Our starting design is an antibody Fv that lays its third heavy-chain loop along a strand of VNG_1110C, a protein from Halobacterium salinarum.

Target: MGDPAAYRDSTQIVLPVGTLEDIEVDLEAEFMVSVFRPTDAEIVRIIGSPVVIKEVTEFLTRHGVHMP

Starting design: VH: EVQLLESGGGLVQPGGSLRLSCAASGFTSSLSLESWVRQAPGKGLEWVSSIYTFDGSTYYADSVKGRFTISRDNSKNTLYLQMNSLRAEDTAVYYCARTEVTGGILYFQFEVWGQGTTVTVSS VL: QAVLTQPASLSASPGASASLTCTLRSGLSVGDYTIYWYQQKPGSPPQYLLRYYDDDIKQQGSGVPSRFSGSKDASANAGILLISGLQSEDEADYYCMIFHNDGHVFGGGTKLTVL

Predicted starting complex, target first:
Amino acid sequence: MGDPAAYRDSTQIVLPVGTLEDIEVDLEAEFMVSVFRPTDAEIVRIIGSPVVIKEVTEFLTRHGVHMP
Amino acid sequence: EVQLLESGGGLVQPGGSLRLSCAASGFTSSLSLESWVRQAPGKGLEWVSSIYTFDGSTYYADSVKGRFTISRDNSKNTLYLQMNSLRAEDTAVYYCARTEVTGGILYFQFEVWGQGTTVTVSS
Amino acid sequence: QAVLTQPASLSASPGASASLTCTLRSGLSVGDYTIYWYQQKPGSPPQYLLRYYDDDIKQQGSGVPSRFSGSKDASANAGILLISGLQSEDEADYYCMIFHNDGHVFGGGTKLTVL
Repeated sequence: MGDPAAYRDSTQIVLPVGTLEDIEVDLEAEFMVSVFRPTDAEIVRIIGSPVVIKEVTEFLTRHGVHMP
Repeated sequence: EVQLLESGGGLVQPGGSLRLSCAASGFTSSLSLESWVRQAPGKGLEWVSSIYTFDGSTYYADSVKGRFTISRDNSKNTLYLQMNSLRAEDTAVYYCARTEVTGGILYFQFEVWGQGTTVTVSS
Repeated sequence: QAVLTQPASLSASPGASASLTCTLRSGLSVGDYTIYWYQQKPGSPPQYLLRYYDDDIKQQGSGVPSRFSGSKDASANAGILLISGLQSEDEADYYCMIFHNDGHVFGGGTKLTVL
């Protein structure tokens, strides 16, 4: 059985790497998401279901992150 | 406003190769998904391949894996599809299409489409 | 077995409503997917209409009239495109799509005739 996210809809937040510097919360601990930081890219990807991505977006907005 | 223009289609024999180009003009972002979608005559839409511009990752439909390669030249703002080992069933209009990251979120609609370039694979 | 199944054709009268279905194959649940919809007129590329996950998570495409709307029928395992107040220019092919297994999957399309 492959990655469970590969068998259902997923969406993602794509942000510059510095955007999350002031967030002390471990997003993978608090939400059903996977966080990836590609080695040679200046972005971070936060991948989850549409419902969870909406929750993370609201959380980030409450903590001062500008969602472009 | 972004506009897309495909080129490079034509008549080719089975087993042959062809490279399609998709030139983008207007405002473009480094946070996008760029794709090829094809449509055989009288048939429906079929996704072929995508490239994520922000990390360079590529994905292919099973029907084209190992034969087609998607790539991008960032300096020319041009998307490419290299098609090798062509078969009759690859005959189609090939569209390029673009998806933008909006509000920090990538959803997968194809928002901008080119007019298409026709590939005919025939003996 | 096709991932998405759409009826090949549908007819409806001007001013009426058309309900276009997009059924997911057994093993997939419509509740887990955003359903994307496209319109295509003869000789033209497709145009994005809207996406629908649920009533809180949806998006109308730019310039798409509000008489186009999305929904789901969980008992039929189907996404629904509703077109109300049908006009002659709505005569077109309609495709649904999902993002599945890192790829895009289209339905076979429905030809809507307005007569």

HC and LC mark the antibody's heavy and light chains, and numbering is sequential along each chain. HC Gly104 and Leu106 pair backbone to backbone with target Val14 and Gln12. On one side, HC Phe54 and Asp55 meet target Arg45. On the other, the light chain covers the target's Asp9 loop and Pro50 helix. All structures and outcomes here are predictions, untested by experiment.

We begin with HC Phe54Tyr and LC Tyr33Phe, Tyr53Asp and His100Asp. The phenylalanine touches target Val14, Ile43 and Arg45, the tyrosines cover the loop and helix, and the histidine has no lasting partner. Computed binding goes down, so we keep the starting design. LC Asp53 lands near target Asp9, and repulsion may outweigh new polar contacts elsewhere.

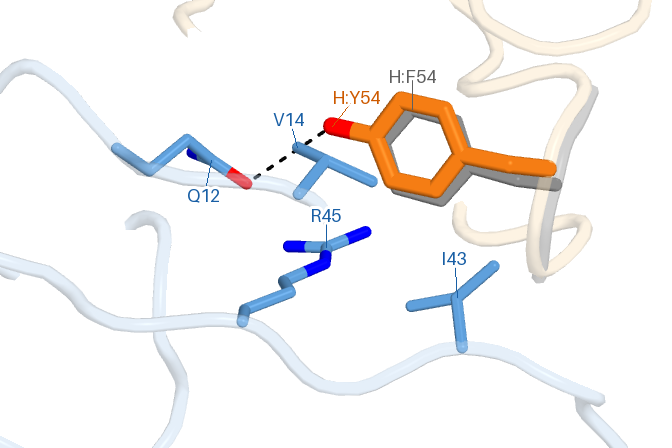
HC Phe54Tyr, old side chain gray and new orange, with target Gln12, Val14, Ile43 and Arg45 in blue. Dashes in these pictures mark polar contacts in a single prediction; the discussion ignores those that don't recur across predictions.

The next step combines HC Phe54Met, Gly103Ile, Leu106Gln and Phe108Tyr. The glycine's backbone bonds to target Pro68, while the others touch the strand, HC Phe108 only lightly. Down goes computed binding. The pose shifts, the Pro68 bond disappears, and HC Met54 retains only target Ile43; any of these could contribute.

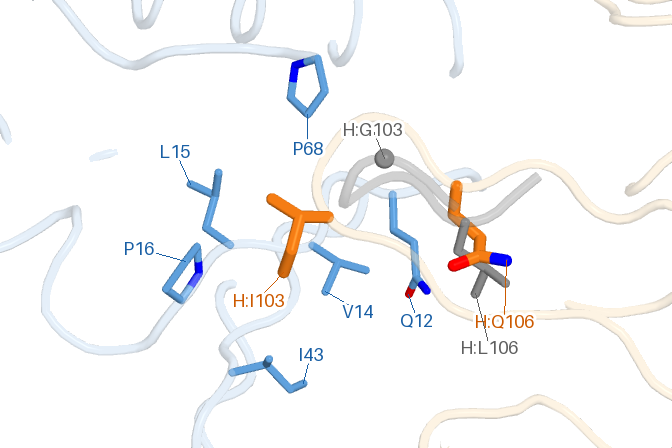
HC Gly103Ile and Leu106Gln near target Gln12, Val14 and Pro68, with the old binder overlaid on the new pose.

Now take HC Gly103Ile and Gly104Val, where the glycines bond to target Pro68 and Val14. Computed binding falls sharply. Both new side chains reach target Met67 and Pro68, but the Pro68 bond is lost and neighboring contacts rearrange. Two branched residues may be too much for this stretch.

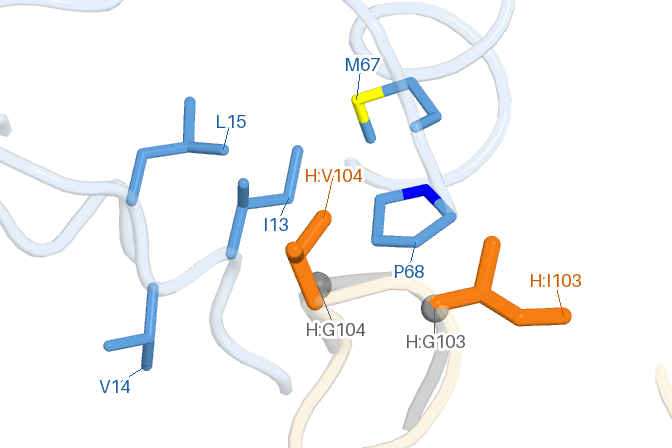
HC Gly103Ile and Gly104Val with target Val14, Leu15, Met67 and Pro68.

HC Val101Gly and LC Asn101Val replace a valine resting on target Val14 and an asparagine grazing target Ala6. The pair lowers computed binding. The glycine loses hold of Val14, and new contacts with target Ala5 apparently do not compensate.

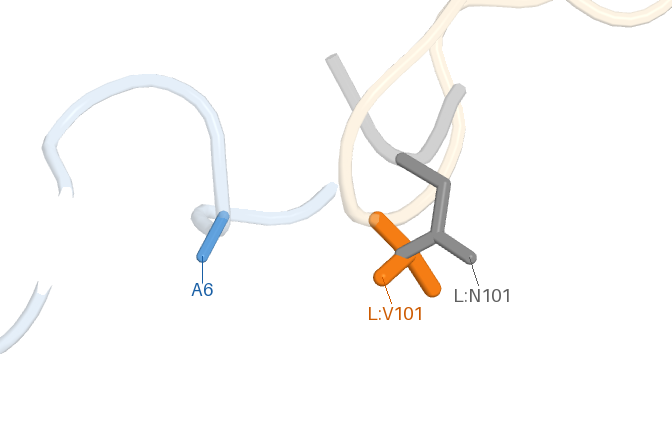
LC Asn101Val beside target Ala6.

HC Phe108His changes a ring that skims target Ser10, Thr11 and Gln12. Computed binding goes up, making this the running best. The histidine hydrogen-bonds to the Ser10 backbone, which suggests that a polar ring satisfies a group phenylalanine could not.

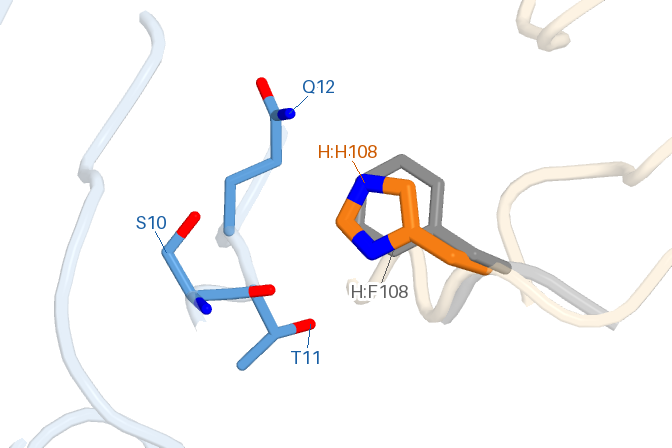
HC Phe108His with target Ser10, Thr11 and Gln12.

From there, HC Gly103Val alters the glycine bonded to target Pro68. Computed binding holds about level, and we keep glycine. The backbone bond survives, which may be why valine is tolerated.

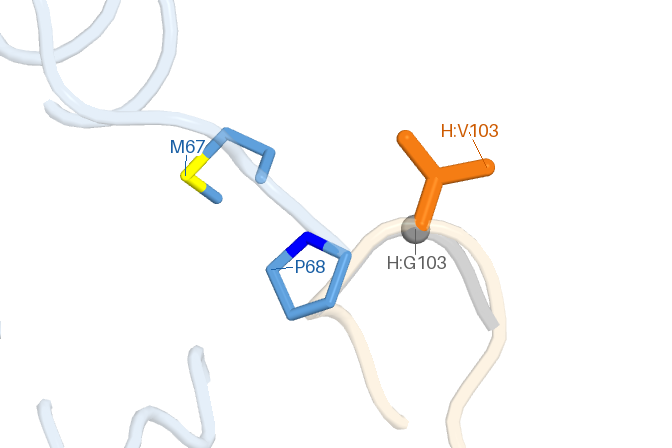
HC Gly103Val beside target Met67 and Pro68.

Next come HC Gly104Asp and LC Tyr33Lys. The glycine pairs with target Val14, and the tyrosine lies across target Tyr7, Arg8 and Asp9, hydrogen-bonding to that loop's backbone. We see computed binding drop. The aspartate keeps the pairing and adds a bond to target His66, but the lysine disengages and HC Gly103 releases target Pro68. Either loss could be responsible.

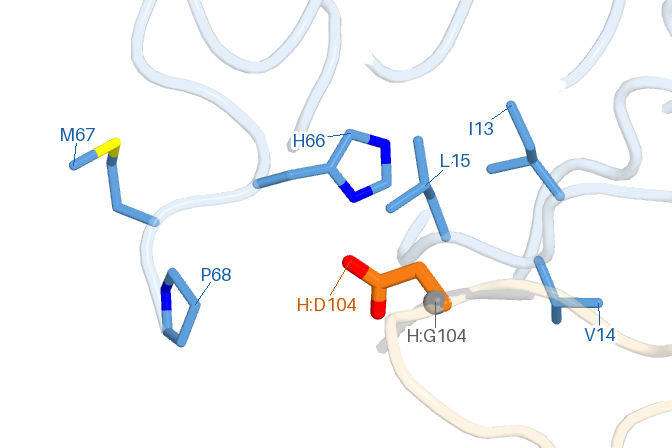
HC Gly104Asp among target Val14, Leu15, His66 and Pro68.

HC Tyr107Trp and LC Tyr53His replace one tyrosine on target Thr11 and another on target Pro50 and Val51. Computed binding rises, and both mutations join the running best. Tryptophan spans Thr11 and Pro50, while histidine keeps only Pro50. The larger ring may help by bridging strand and helix, though neither mutation is tested alone.

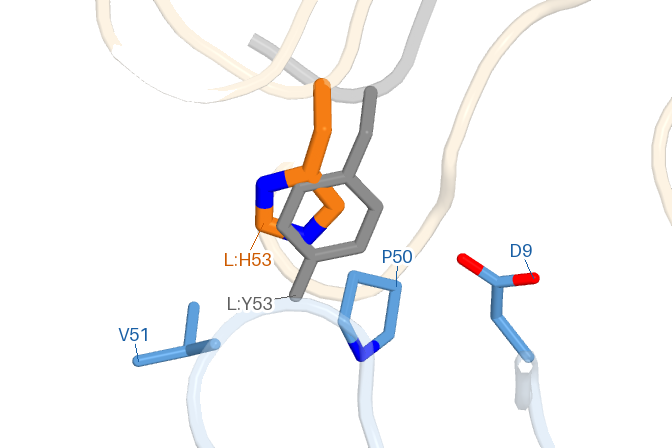
LC Tyr53His with target Asp9, Pro50 and Val51.

LC Phe99Tyr adds a hydroxyl to a ring at the fringe of target Arg8, Asp9 and Ser10. There is little change in computed binding, so phenylalanine stays. Tyrosine is just as peripheral, apparently finding no partner for its hydroxyl.

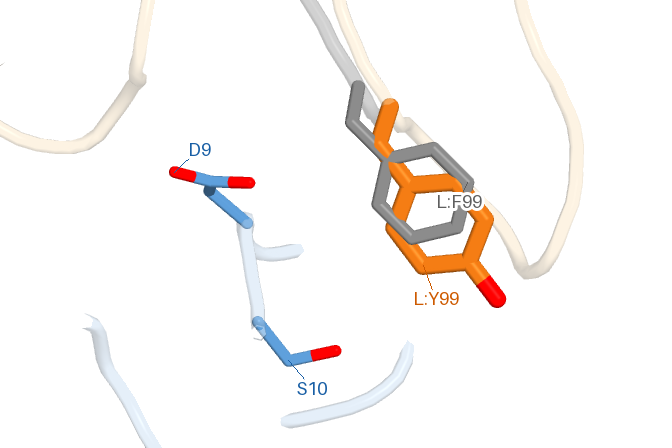
LC Phe99Tyr near target Asp9 and Ser10.

Another step combines LC Phe99Tyr and His53Tyr with HC Trp107Tyr and His108Gly. That changes the fringe ring, both rings on target Pro50, and the histidine bonded to target Ser10. Computed binding declines. HC Gly108 bonds to Ser10 through its own backbone, but HC Tyr107 falls short of Pro50 and LC Tyr33 loses contacts with the loop, plausibly loosening the fit.

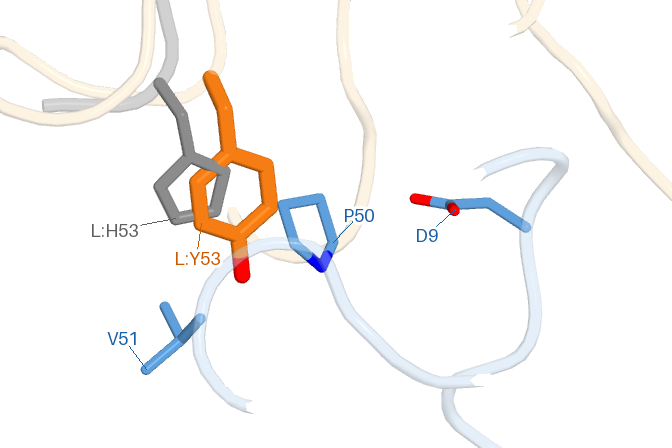
LC His53Tyr beside target Asp9, Pro50 and Val51.

What about changing those same contacts in the running best with HC Trp107Tyr and His108Tyr, plus LC His53Tyr and Phe99Tyr? Computed binding goes far down. HC Tyr108 bonds to target Gln12 instead of Ser10. Only this position differs from the previous step, so a bulky ring without the Ser10 bond seems less suitable than glycine.

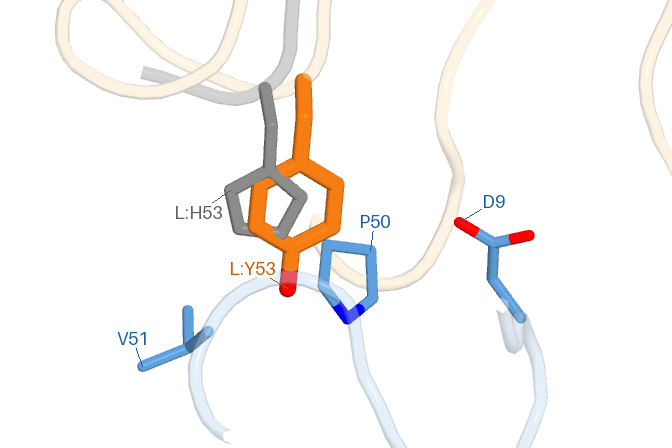
LC His53Tyr with target Asp9, Pro50 and Val51.

Now consider HC Ser32Ala with LC Asp54Ser, His100Asp and Asp102Asn. LC Asp54 brushes target Val51, LC His100 brushes target Tyr7, and the others make no consistent contact. Computed binding edges up, and all four are carried forward. Of the new residues, only LC Asp100 even grazes the target, at Arg8. Charge attraction might help, but the contacts do not really explain the gain.

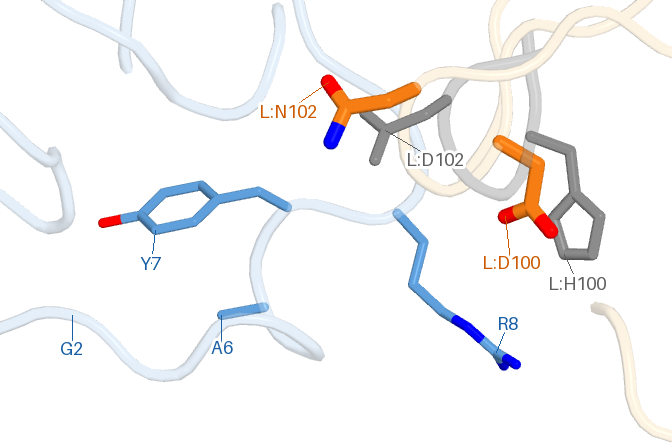
LC His100Asp and Asp102Asn near target Ala6, Tyr7 and Arg8.

LC Asn102Asp reverses one of those mutations, at an asparagine with no regular target partner. Computed binding is essentially unchanged, and asparagine remains. The aspartate only skims target Ala6 and Tyr7, so this position probably contributed little to that gain.

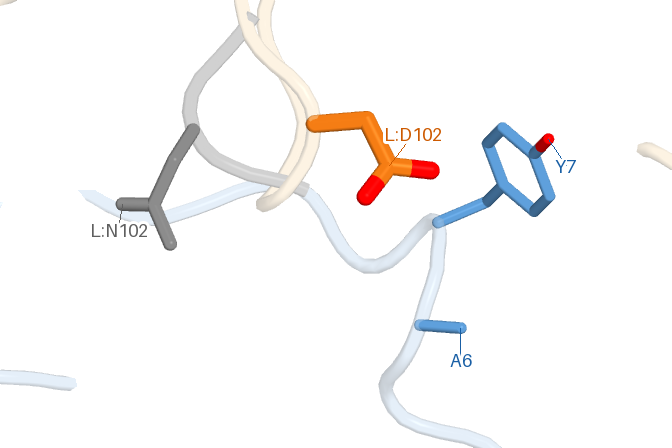
LC Asn102Asp near target Ala6 and Tyr7, with the old binder overlaid on the new pose.

We turn to HC Ser57Arg, Leu106Ser and Trp107Leu, with LC Asp56Trp. The serine bonds to target Arg45, the leucine and tryptophan line the strand, and the aspartate lightly touches target Lys54. Computed binding plunges. The antibody can no longer be placed reliably, so we have no new contacts to interpret. Arginine facing arginine, or smaller side chains along the strand, are possible causes.

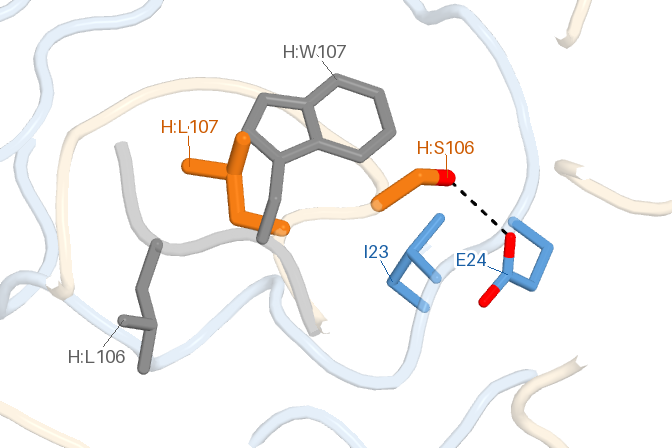
HC Leu106Ser and Trp107Leu with target Ile23 and Glu24, the old binder overlaid on the new pose.

Then come HC Asp55Met and Gly103Val, with LC His53Arg and Phe99His. In that order, the old residues form a salt bridge with target Arg45, bond to Pro68, rest on Pro50 and skirt the Asp9 loop. The result is a steep fall in computed binding. LC Arg53 gains a salt bridge to target Asp9, but the bridge to Arg45 goes, as do the bonds from HC positions 103 and 108 to Pro68 and Ser10. Together, those losses probably dominate.

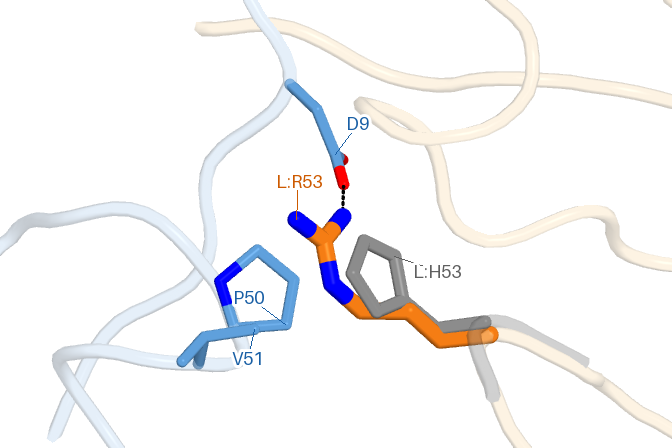
LC His53Arg with target Asp9, Pro50 and Val51.

The best design overall therefore carries HC Ser32Ala, Tyr107Trp and Phe108His, with LC Tyr53His, Asp54Ser, His100Asp and Asp102Asn. Its computed binding is far above the start, and its interface is confidently predicted.

Final design: VH: EVQLLESGGGLVQPGGSLRLSCAASGFTSSLALESWVRQAPGKGLEWVSSIYTFDGSTYYADSVKGRFTISRDNSKNTLYLQMNSLRAEDTAVYYCARTEVTGGILWHQFEVWGQGTTVTVSS VL: QAVLTQPASLSASPGASASLTCTLRSGLSVGDYTIYWYQQKPGSPPQYLLRYHSDDIKQQGSGVPSRFSGSKDASANAGILLISGLQSEDEADYYCMIFDNNGHVFGGGTKLTVL

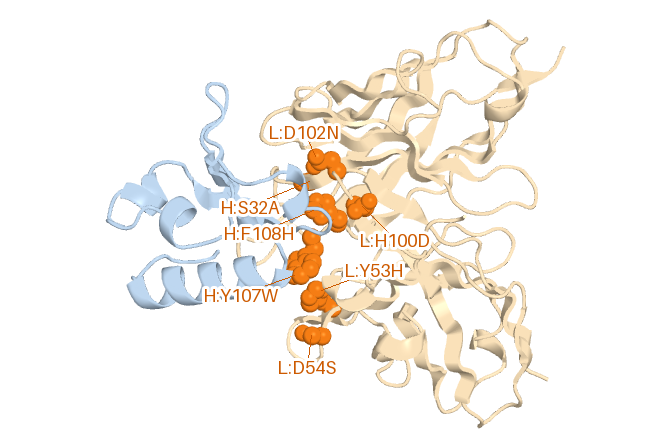
The final complex, target pale blue and antibody pale orange, with mutated side chains as orange spheres.

So what does this target want? The predictions favor backbone pairing with its strand through HC Gly104 and Leu106, with HC Val101 covering target Val14 and HC Gly103 holding target Pro68. The clearest single preference is HC His108, a polar ring bonding to target Ser10. Around target Pro50, they favor HC Trp107 and LC His53 as a pair, beside hydrophobic LC Ile57. Target Arg45 is best met by aromatic HC Phe54, acidic HC Asp55 and small, polar HC Ser57, and the Asp9 loop by LC Tyr33 and Thr34.

The cautions are less certain, because they come from combined mutations. The predictions disfavor branching at both HC 103 and 104, shrinking HC 106 and 107, tyrosine at HC 108, aspartate or arginine at LC 53, and giving up the salt bridge to target Arg45.